The site on this bacterial pentapeptide repeat-containing protein is made mostly of loops, where arginines and lysines lie among polar and hydrophobic groups. A binder, here a nanobody, has to compensate those charges for any water it displaces while fitting an uneven surface.

Target sequence: MNKPVIKPDPLYQLLRNEDIKSFNEQRHKMDTSDLQSGDYRGRDLRNMDAEGLDFRDSYFRNADLSGIDFRNTNLEGASLLDAKLSGTYFPKELSAQEIRLSLETGTRLRYTEEP

Starting nanobody: QVQLQESGGGLVQPGGSLRLSCAASGFTFSGEIMSWVRQAPGKGLEVVSDIYPDDNDIYYADSVRGRFTISRDNAKNTLYLQMNSLKPEDTAVYYCAKEDGGDNIDELEYRGPGTQVTVSS

Folding the sequences together gives this model.
């Protein structure tokens, strides 16, 4: 059973500290990042460049994810309880119903193989 | 064996204050994320506030930010919630909860029996 983790990864720390500008600049200078199962709860992550990131099993309870483009981001197993999702784009593997369930109850997002 | 016991609820007029306490035992209190969660009549559970083992890392729901203050006393294994400027919509049963590794609010494994807070004229 995964727990939310405060991770030592430098890119994770930028997100946790809501330094999104630095995150967007630094993510292209690092070959790897460790963002899975991370605790992002309550964080304002707006304007994050999420392309290609792996947030599997991560915790976004009460996070502000408005406007973020997650279409090429791995969100499998993440939870979204009470997150702000205005204008947010999601991967095609996630139905609107699956997203709403996680938003309302905190269940983990389940991918389908085909939309 | 994890045990959590809330106290300090009651009836209060709008604008009033209450301080909730939660006595904890059966685990290493100082090492755990602790939460206050509430359930209003006929509603689901809502996370009110979290406090991380490092006391500088605290979350508040938008509905209570600026009015409620979470704190902990690790020497007494006690979690607190100071509730100021109370509103009728704060009426709920308030639960103390220990982090259980998930955000599925309907499956909280470690919470106390709750204390009733009623805000009414």
């Amino acid at each position: 059973m995964n727990k939310p983790v405060i991770k030592p990864d430098p890119l994770y720390q930028l997100l946790r500290n809501e330094d999104i500008k630095s995150f967007n600049e630094q993510r292209h200078k690092m070959d790897t990042s460790d963002l899975q199962s991370g605790d992002y709860r309550g964080r304002d992550l707006r304007n994050m460049d999420a392309e290609g990131l792996d947030f599997r099993d991560s915790y976004f309870r009460n996070a502000d994810l408005s406007g973020i483009d997650f279409r090429n981001t791995n969100l499998e197993g993440a939870s979204l309880l009470d997150a702000k999702l205005s204008g947010t784009y999601f991967p095609k593997e996630l139905s609107a119903q699956e997203i709403r369930l996680s938003l309302e109850t905190g269940t983990r997002l389940r991918y389908t193989e085909e939309p | 064996q994890v045990q959590l016991q809330e106290s300090g609820g009651g009836l209060v007029q709008p604008g009033g204050s209450l301080r909730l306490s939660c006595a904890a035992s059966g685990f290493t209190f100082s090492g755990e994320i602790m939460s206050w969660v509430r359930q209003a009549p006929g509603k689901g559970l809502e996370v009110v506030s979290d406090i991380y083992p490092d006391d500088n890392d605290i979350y508040y729901a938008d509905s209570v930010r600026g009015r409620f203050t979470i704190s902990r006393d690790n020497a007494k294994n006690t979690l607190y919630l100071q509730m100021n400027s109370l509103k009728p919509e704060d009426t709920a049963v308030y639960y103390c909860a220990k982090e259980d590794g998930g955000d599925n609010i309907d499956e909280l494994e470690y919470r106390g029996p709750g204390t009733q807070v009623t805000v009414s004229s």

All structures and binding effects described here are computed, and none is measured. Numbering runs sequentially along each chain rather than by an antibody scheme, and edits always name binder residues.

## Tyr52Phe

Tyr52 in CDR2 rests against target Asp39 and hydrogen-bonds to it and to target Arg41. With phenylalanine, predicted affinity decreases, and the starting design remains the current lead. The mutant has no reliable modelled pose. Since only the hydroxyl is removed, its hydrogen bonds probably matter.

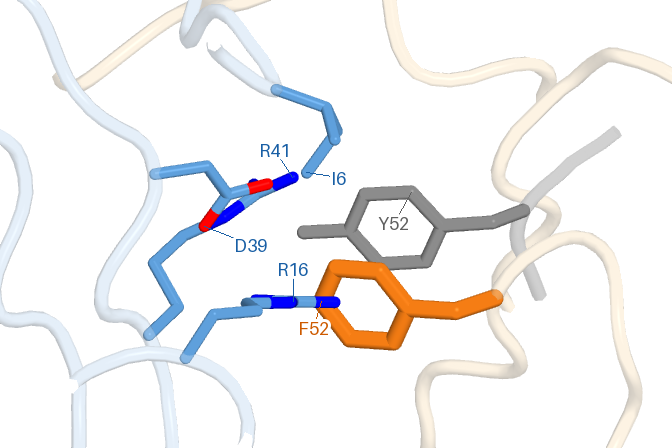
Tyr52Phe, with the old side chain gray, the new one orange, and target Ile6, Arg16, Asp39 and Arg41 blue. Dashes in these pictures mark polar contacts in a single prediction; the discussion ignores those that don't recur across predictions.

## Glu99Asp

Glu99 in CDR3 lies against target Pro4 and forms a salt bridge with target Arg41. Shortening it is predicted to be advantageous, and this mutant becomes the current lead. Asp99 keeps the bridge without the proline contact, and binder Ile58 gains a backbone hydrogen bond to target Arg43. Binder Tyr59, Gly101 and Asp103 lose polar contacts, so the gain may reflect better overall seating.

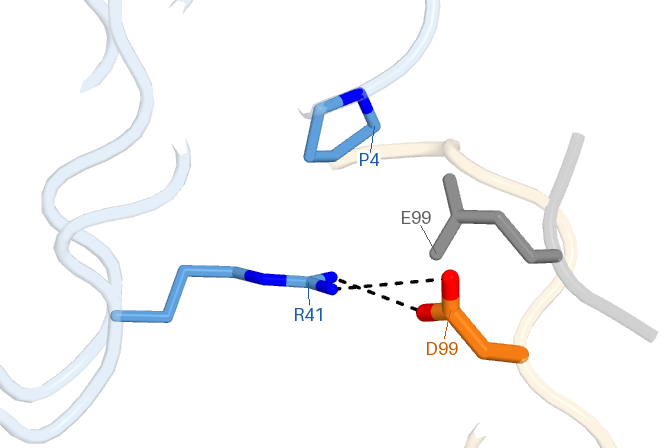
Glu99Asp beside target Pro4 and Arg41.

## Tyr52Ile/Gly101Arg

Tyr52 now touches target Ile6, Arg16 and Asp39, hydrogen-bonding to the last, while Gly101 in CDR3 grazes the target's N-terminal segment and Tyr59. The pair is predicted to be severely damaging. No dependable complex emerges, and either the lost tyrosine or a positive charge near target Lys3 could be responsible.

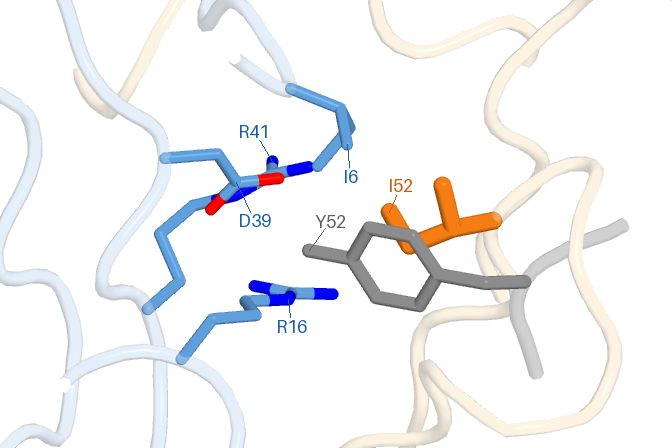
Tyr52Ile among target Ile6, Arg16, Asp39 and Arg41.

## Tyr52Leu

Leucine alone replaces the tyrosine that bonds to target Asp39. Predicted affinity decreases sharply, and the binder's placement is uncertain. A branched hydrocarbon apparently cannot stand in for a flat ring with a polar tip.

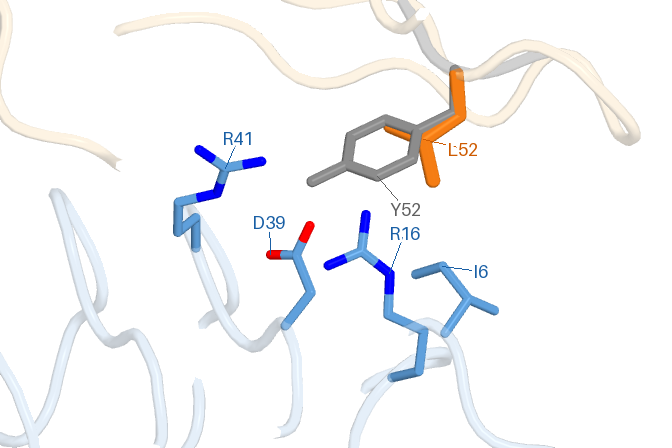
Tyr52Leu laid onto the earlier design's pose, with target Ile6, Arg16, Asp39 and Arg41.

## Tyr59Ala/Asp103Val

Binder Tyr59 in CDR2 covers target Gly42 and Asn62. Asp103 in CDR3 meets target Tyr59, Ser79 and Gly106, with a hydrogen bond to the serine. Predicted affinity increases, and both edits enter the current lead.

Val103 keeps those neighbours and adds target Arg108, whereas Ala59 makes only glancing contact. In the framework, Val47 gains a backbone hydrogen bond to target Asn62, and Asp62 settles against target Lys84. Valine may be cheaper to bury than a carboxylate, but neither edit is isolated.

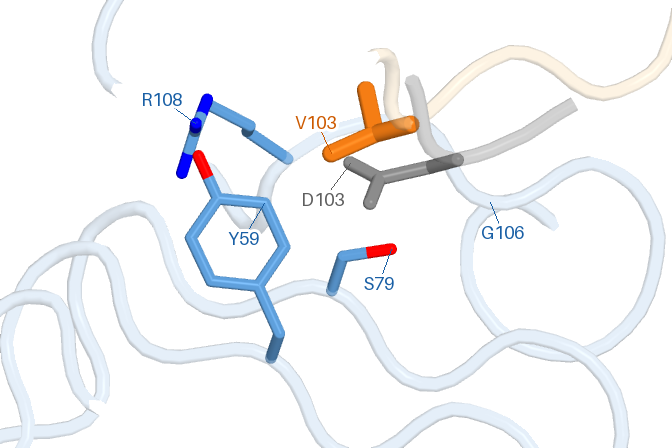
Asp103Val with target Tyr59, Ser79, Gly106 and Arg108.

## Gly101Tyr/Val103Asp

Gly101 skims the target's N-terminus, and Val103 sits against target Tyr59, Ser79, Gly106 and Arg108. Changing both is predicted to be highly damaging. Tyr101 reaches target Lys3 and Pro4, Asp103 bonds to target Arg108 and the Thr107 backbone, and binder Asp99 pairs with target Arg61. These added contacts do not explain the loss.

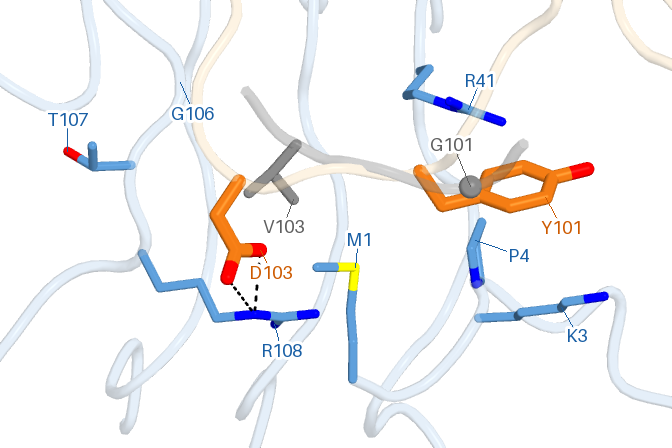
Gly101Tyr/Val103Asp near target Lys3, Pro4, Thr107 and Arg108.

## Gly101Ala

This edit adds just a methyl group where Gly101 brushes the target's N-terminal residues and Tyr59. The result is a large decrease in predicted affinity, with no settled pose. CDR3 may need the small size or backbone freedom of glycine.

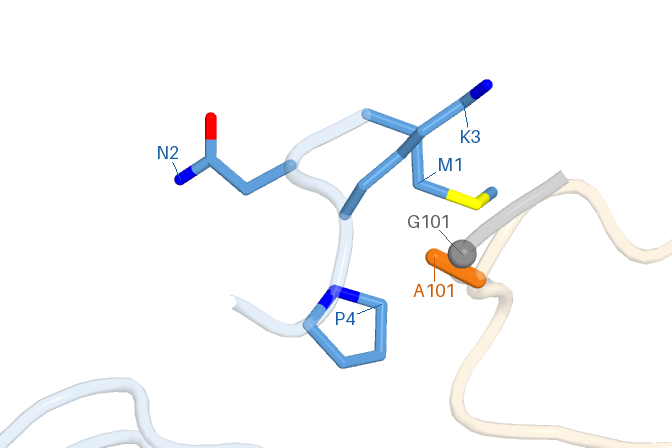
Gly101Ala beside target Met1, Asn2, Lys3 and Pro4.

## Tyr52Asn/Asp99Trp

In the current lead, Tyr52 hydrogen-bonds to target Asp39 and Arg41, and Asp99 pairs with the same arginine. Predicted affinity decreases steeply. The mutant cannot be placed reliably, plausibly because both edits disturb the partners of that arginine.

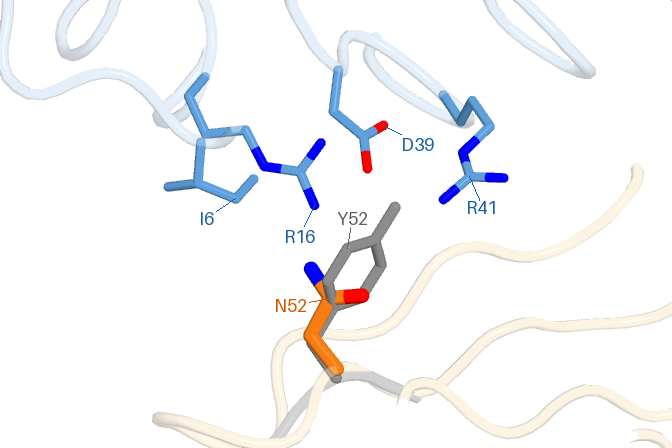
Tyr52Asn laid onto the earlier design's pose, with target Ile6, Arg16, Asp39 and Arg41.

## Gly31Ser/Ala59Tyr

Gly31 in CDR1 has no lasting target contact, and Ala59 only skirts target Arg41, Gly42 and Arg43. Together the edits are predicted to be advantageous, and both are carried forward.

Binder Tyr59 again covers target Gly42 and Asn62, while Ser31 stays unengaged. Framework Val47 loses its contacts with target Arg61 and Asn62, and binder Asp62 its packing against target Lys84. The ring is the more visible explanation, although serine could act indirectly.

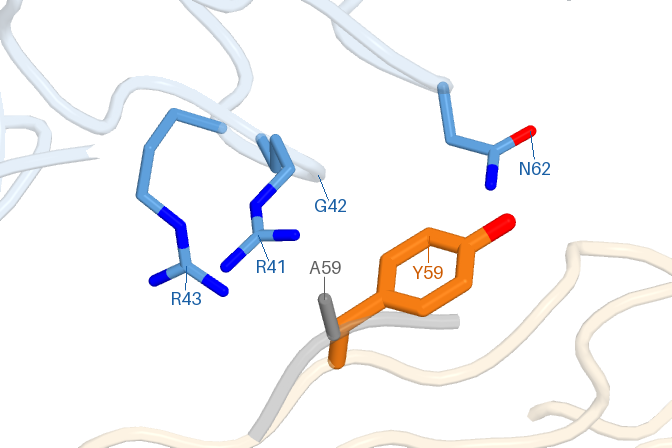
Ala59Tyr with target Arg41, Gly42, Arg43 and Asn62.

## Tyr59Thr/Val103Met

These edits replace the ring over target Gly42 and Asn62 and the valine against target Tyr59, Ser79 and Gly106. They are predicted to be very damaging. Thr59 retains only target Gly42. Met103 trades target Gly106 for Arg108 and makes a backbone hydrogen bond to Ser79, while binder Tyr52 leaves target Ile6. Less coverage in CDR2, more length in CDR3, or both may spoil the fit.

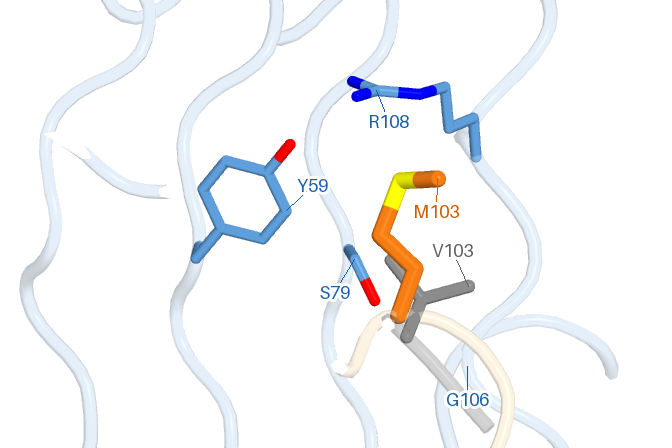
Val103Met with target Tyr59, Ser79, Gly106 and Arg108.

## Gly101Tyr/Asp106Glu

Gly101 lightly touches target Lys3, Pro4 and Tyr59, and Asp106, also in CDR3, has no regular partner. Predicted affinity decreases greatly. Tyr101 lies against target Arg61 and hydrogen-bonds to it, while Glu106 remains unpaired. As with alanine, losing glycine is a likely cost.

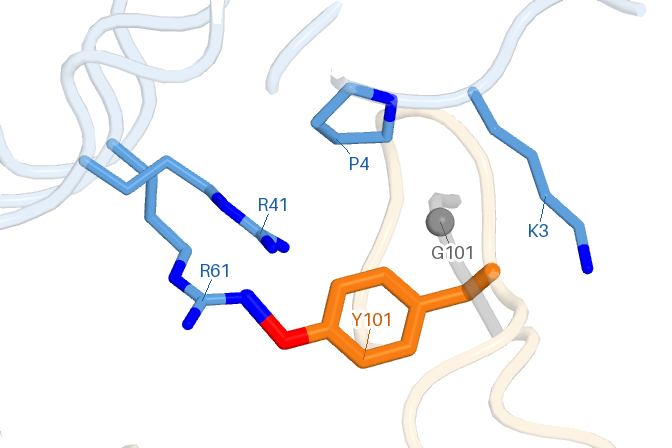
Gly101Tyr near target Lys3, Pro4, Arg41 and Arg61.

## Asp100His

Asp100 in CDR3 makes only faint contact with target Lys3. Histidine here is predicted to be strongly damaging and yields no trustworthy pose. Direct contacts do not account for this; the aspartate may shape the loop or complement the site's positive charge from a distance.

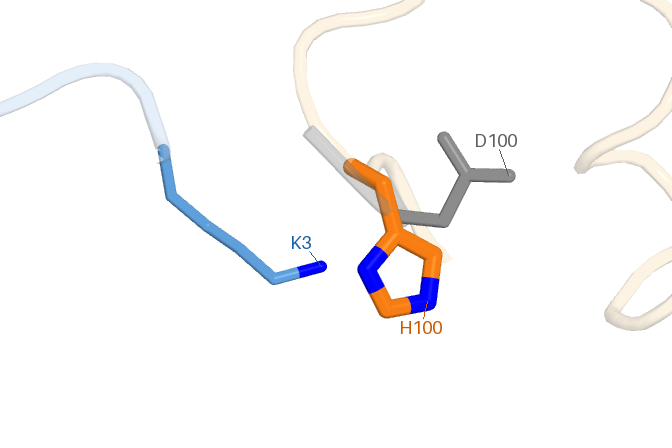
Asp100His laid onto the earlier design's pose, beside target Lys3.

## Tyr59Gln/Asp99Trp

Binder Tyr59 rests on target Gly42 and Asn62, and Asp99 bridges to target Arg41. Replacing both brings a steep decrease in predicted affinity and leaves the complex undefined. The lost salt bridge is a plausible cause, though Trp99 never appears alone.

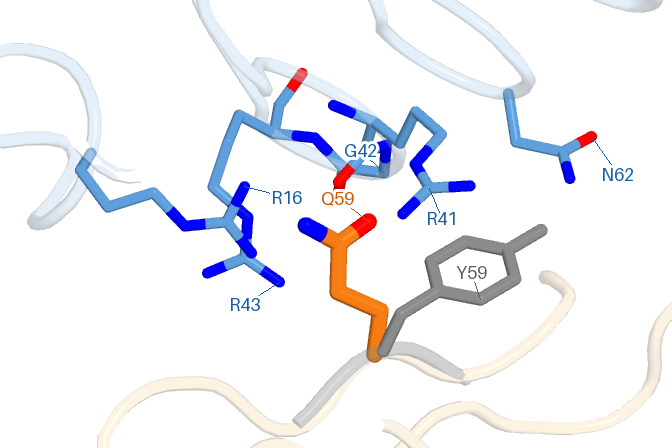
Tyr59Gln laid onto the earlier design's pose, with target Gly42, Arg43 and Asn62.

## Asp57Tyr/Asp100Tyr

Asp57 in CDR2 forms salt bridges with target Arg16 and Arg43, while Asp100 grazes target Lys3. This mutant is predicted to be severely damaging. It finds no clear pose, perhaps because bulky neutral rings replace acids facing a basic surface.

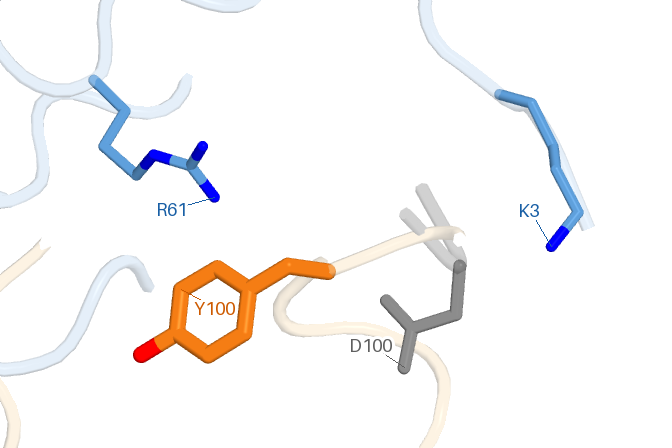
Asp100Tyr laid onto the earlier design's pose, with target Lys3 and Arg61.

## Val103Asp/Asp106Lys

Val103 contacts target Tyr59, Ser79 and Gly106, whereas Asp106 touches nothing consistently. Predicted affinity decreases by a wide margin. Asp103 keeps only target Tyr59, although binder Val47 regains target Arg61. Poorer packing and a lysine near a positive site could each contribute.

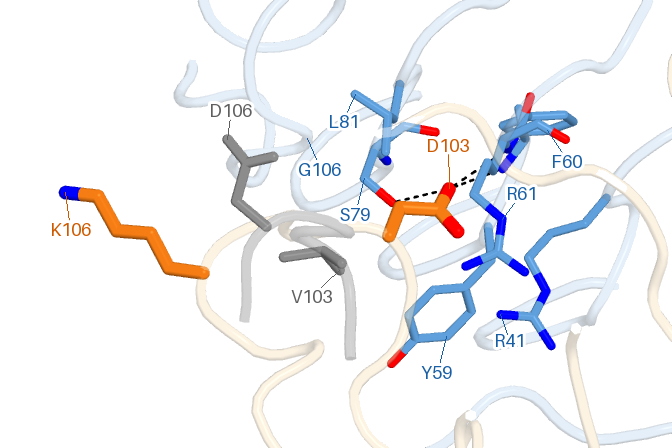
Val103Asp/Asp106Lys near target Tyr59, Arg61, Ser79, Leu81 and Gly106.

## Tyr52His

Histidine replaces the tyrosine lying against target Ile6, Arg16 and Asp39. The edit is predicted to be highly damaging, with no convincing bound arrangement. Though aromatic and polar, histidine probably lacks the reach to reproduce tyrosine's hydrogen bond.

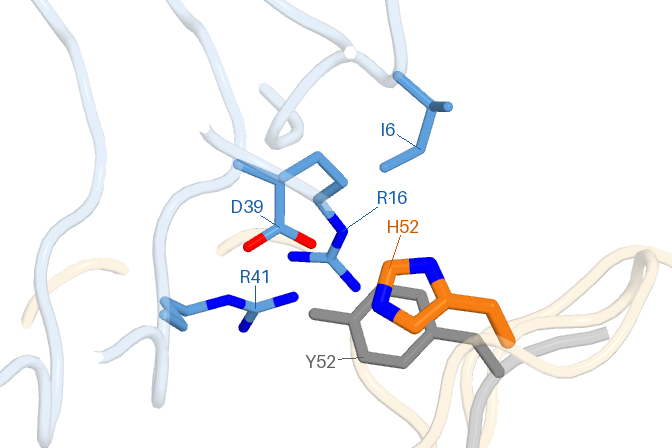
Tyr52His among target Ile6, Arg16, Asp39 and Arg41.

## Asp100Pro/Val103Ile

Asp100 sits at the edge of target Lys3, and Val103 against target Tyr59, Ser79 and Gly106. Predicted affinity decreases sharply, and the pose is unresolved. Proline removes a charge and constrains the loop, which could be enough, so isoleucine's own effect is unknown.

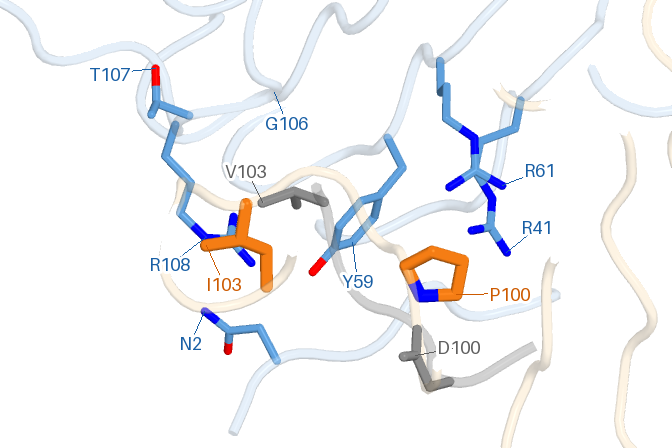
Asp100Pro/Val103Ile near target Arg41, Tyr59, Arg61, Gly106 and Arg108.

## Val103Tyr

Here a large ring replaces the valine facing target Tyr59, Ser79 and Gly106. The change is predicted to be very damaging. Tyr103 keeps these contacts and extends to target Thr107 and Arg108, so lost contact is not the explanation. Its bulk may strain CDR3.

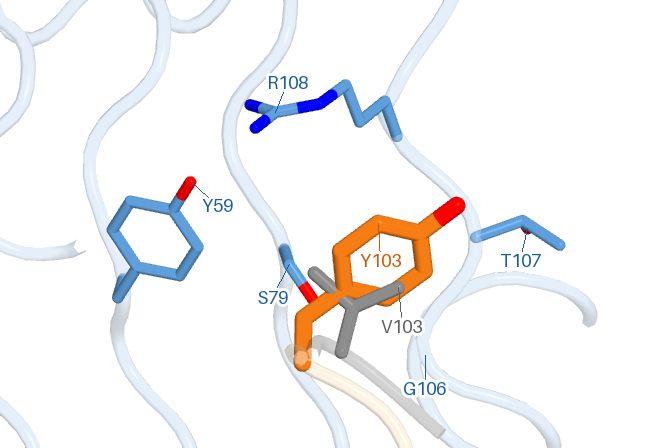
Val103Tyr with target Tyr59, Ser79, Gly106, Thr107 and Arg108.

## What the predictions favor

The best design in the series is Gly31Ser/Glu99Asp/Asp103Val, with predicted binding far better than the start.

Its sequence: QVQLQESGGGLVQPGGSLRLSCAASGFTFSSEIMSWVRQAPGKGLEVVSDIYPDDNDIYYADSVRGRFTISRDNAKNTLYLQMNSLKPEDTAVYYCAKDDGGVNIDELEYRGPGTQVTVSS

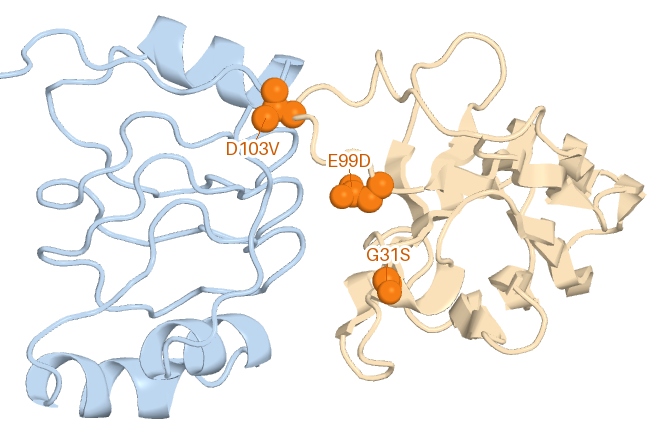
The whole complex, with the target pale blue, the binder pale orange and side chains that differ from the start as orange spheres.

The predictions favor an acidic face built mainly from CDR2 and CDR3. Binder Asp50 pairs with target Arg61, Asp57 with target Arg16 and Arg43, framework Asp62 with target Lys84, and Asp99, preferred over glutamate, with target Arg41. Binder Ile58 adds a backbone hydrogen bond to target Arg43, and Ile105 rests on target Leu81. The roles of binder positions 50, 58, 62 and 105 are inferred from modelled contacts alone.

Among these charges, binder position 52 favors tyrosine, whose hydroxyl can reach target Asp39. Position 103 appears to suit a compact hydrophobic side chain such as valine, and position 59 a tyrosine, although the evidence for both comes largely from paired edits. Binder Asp100 and Gly101 are worth keeping despite their scant contacts. The predictions argue against replacing Tyr52, enlarging positions 101 or 103, and exchanging acids for bulky neutral residues, and they show no dependable reward for simply adding contacts.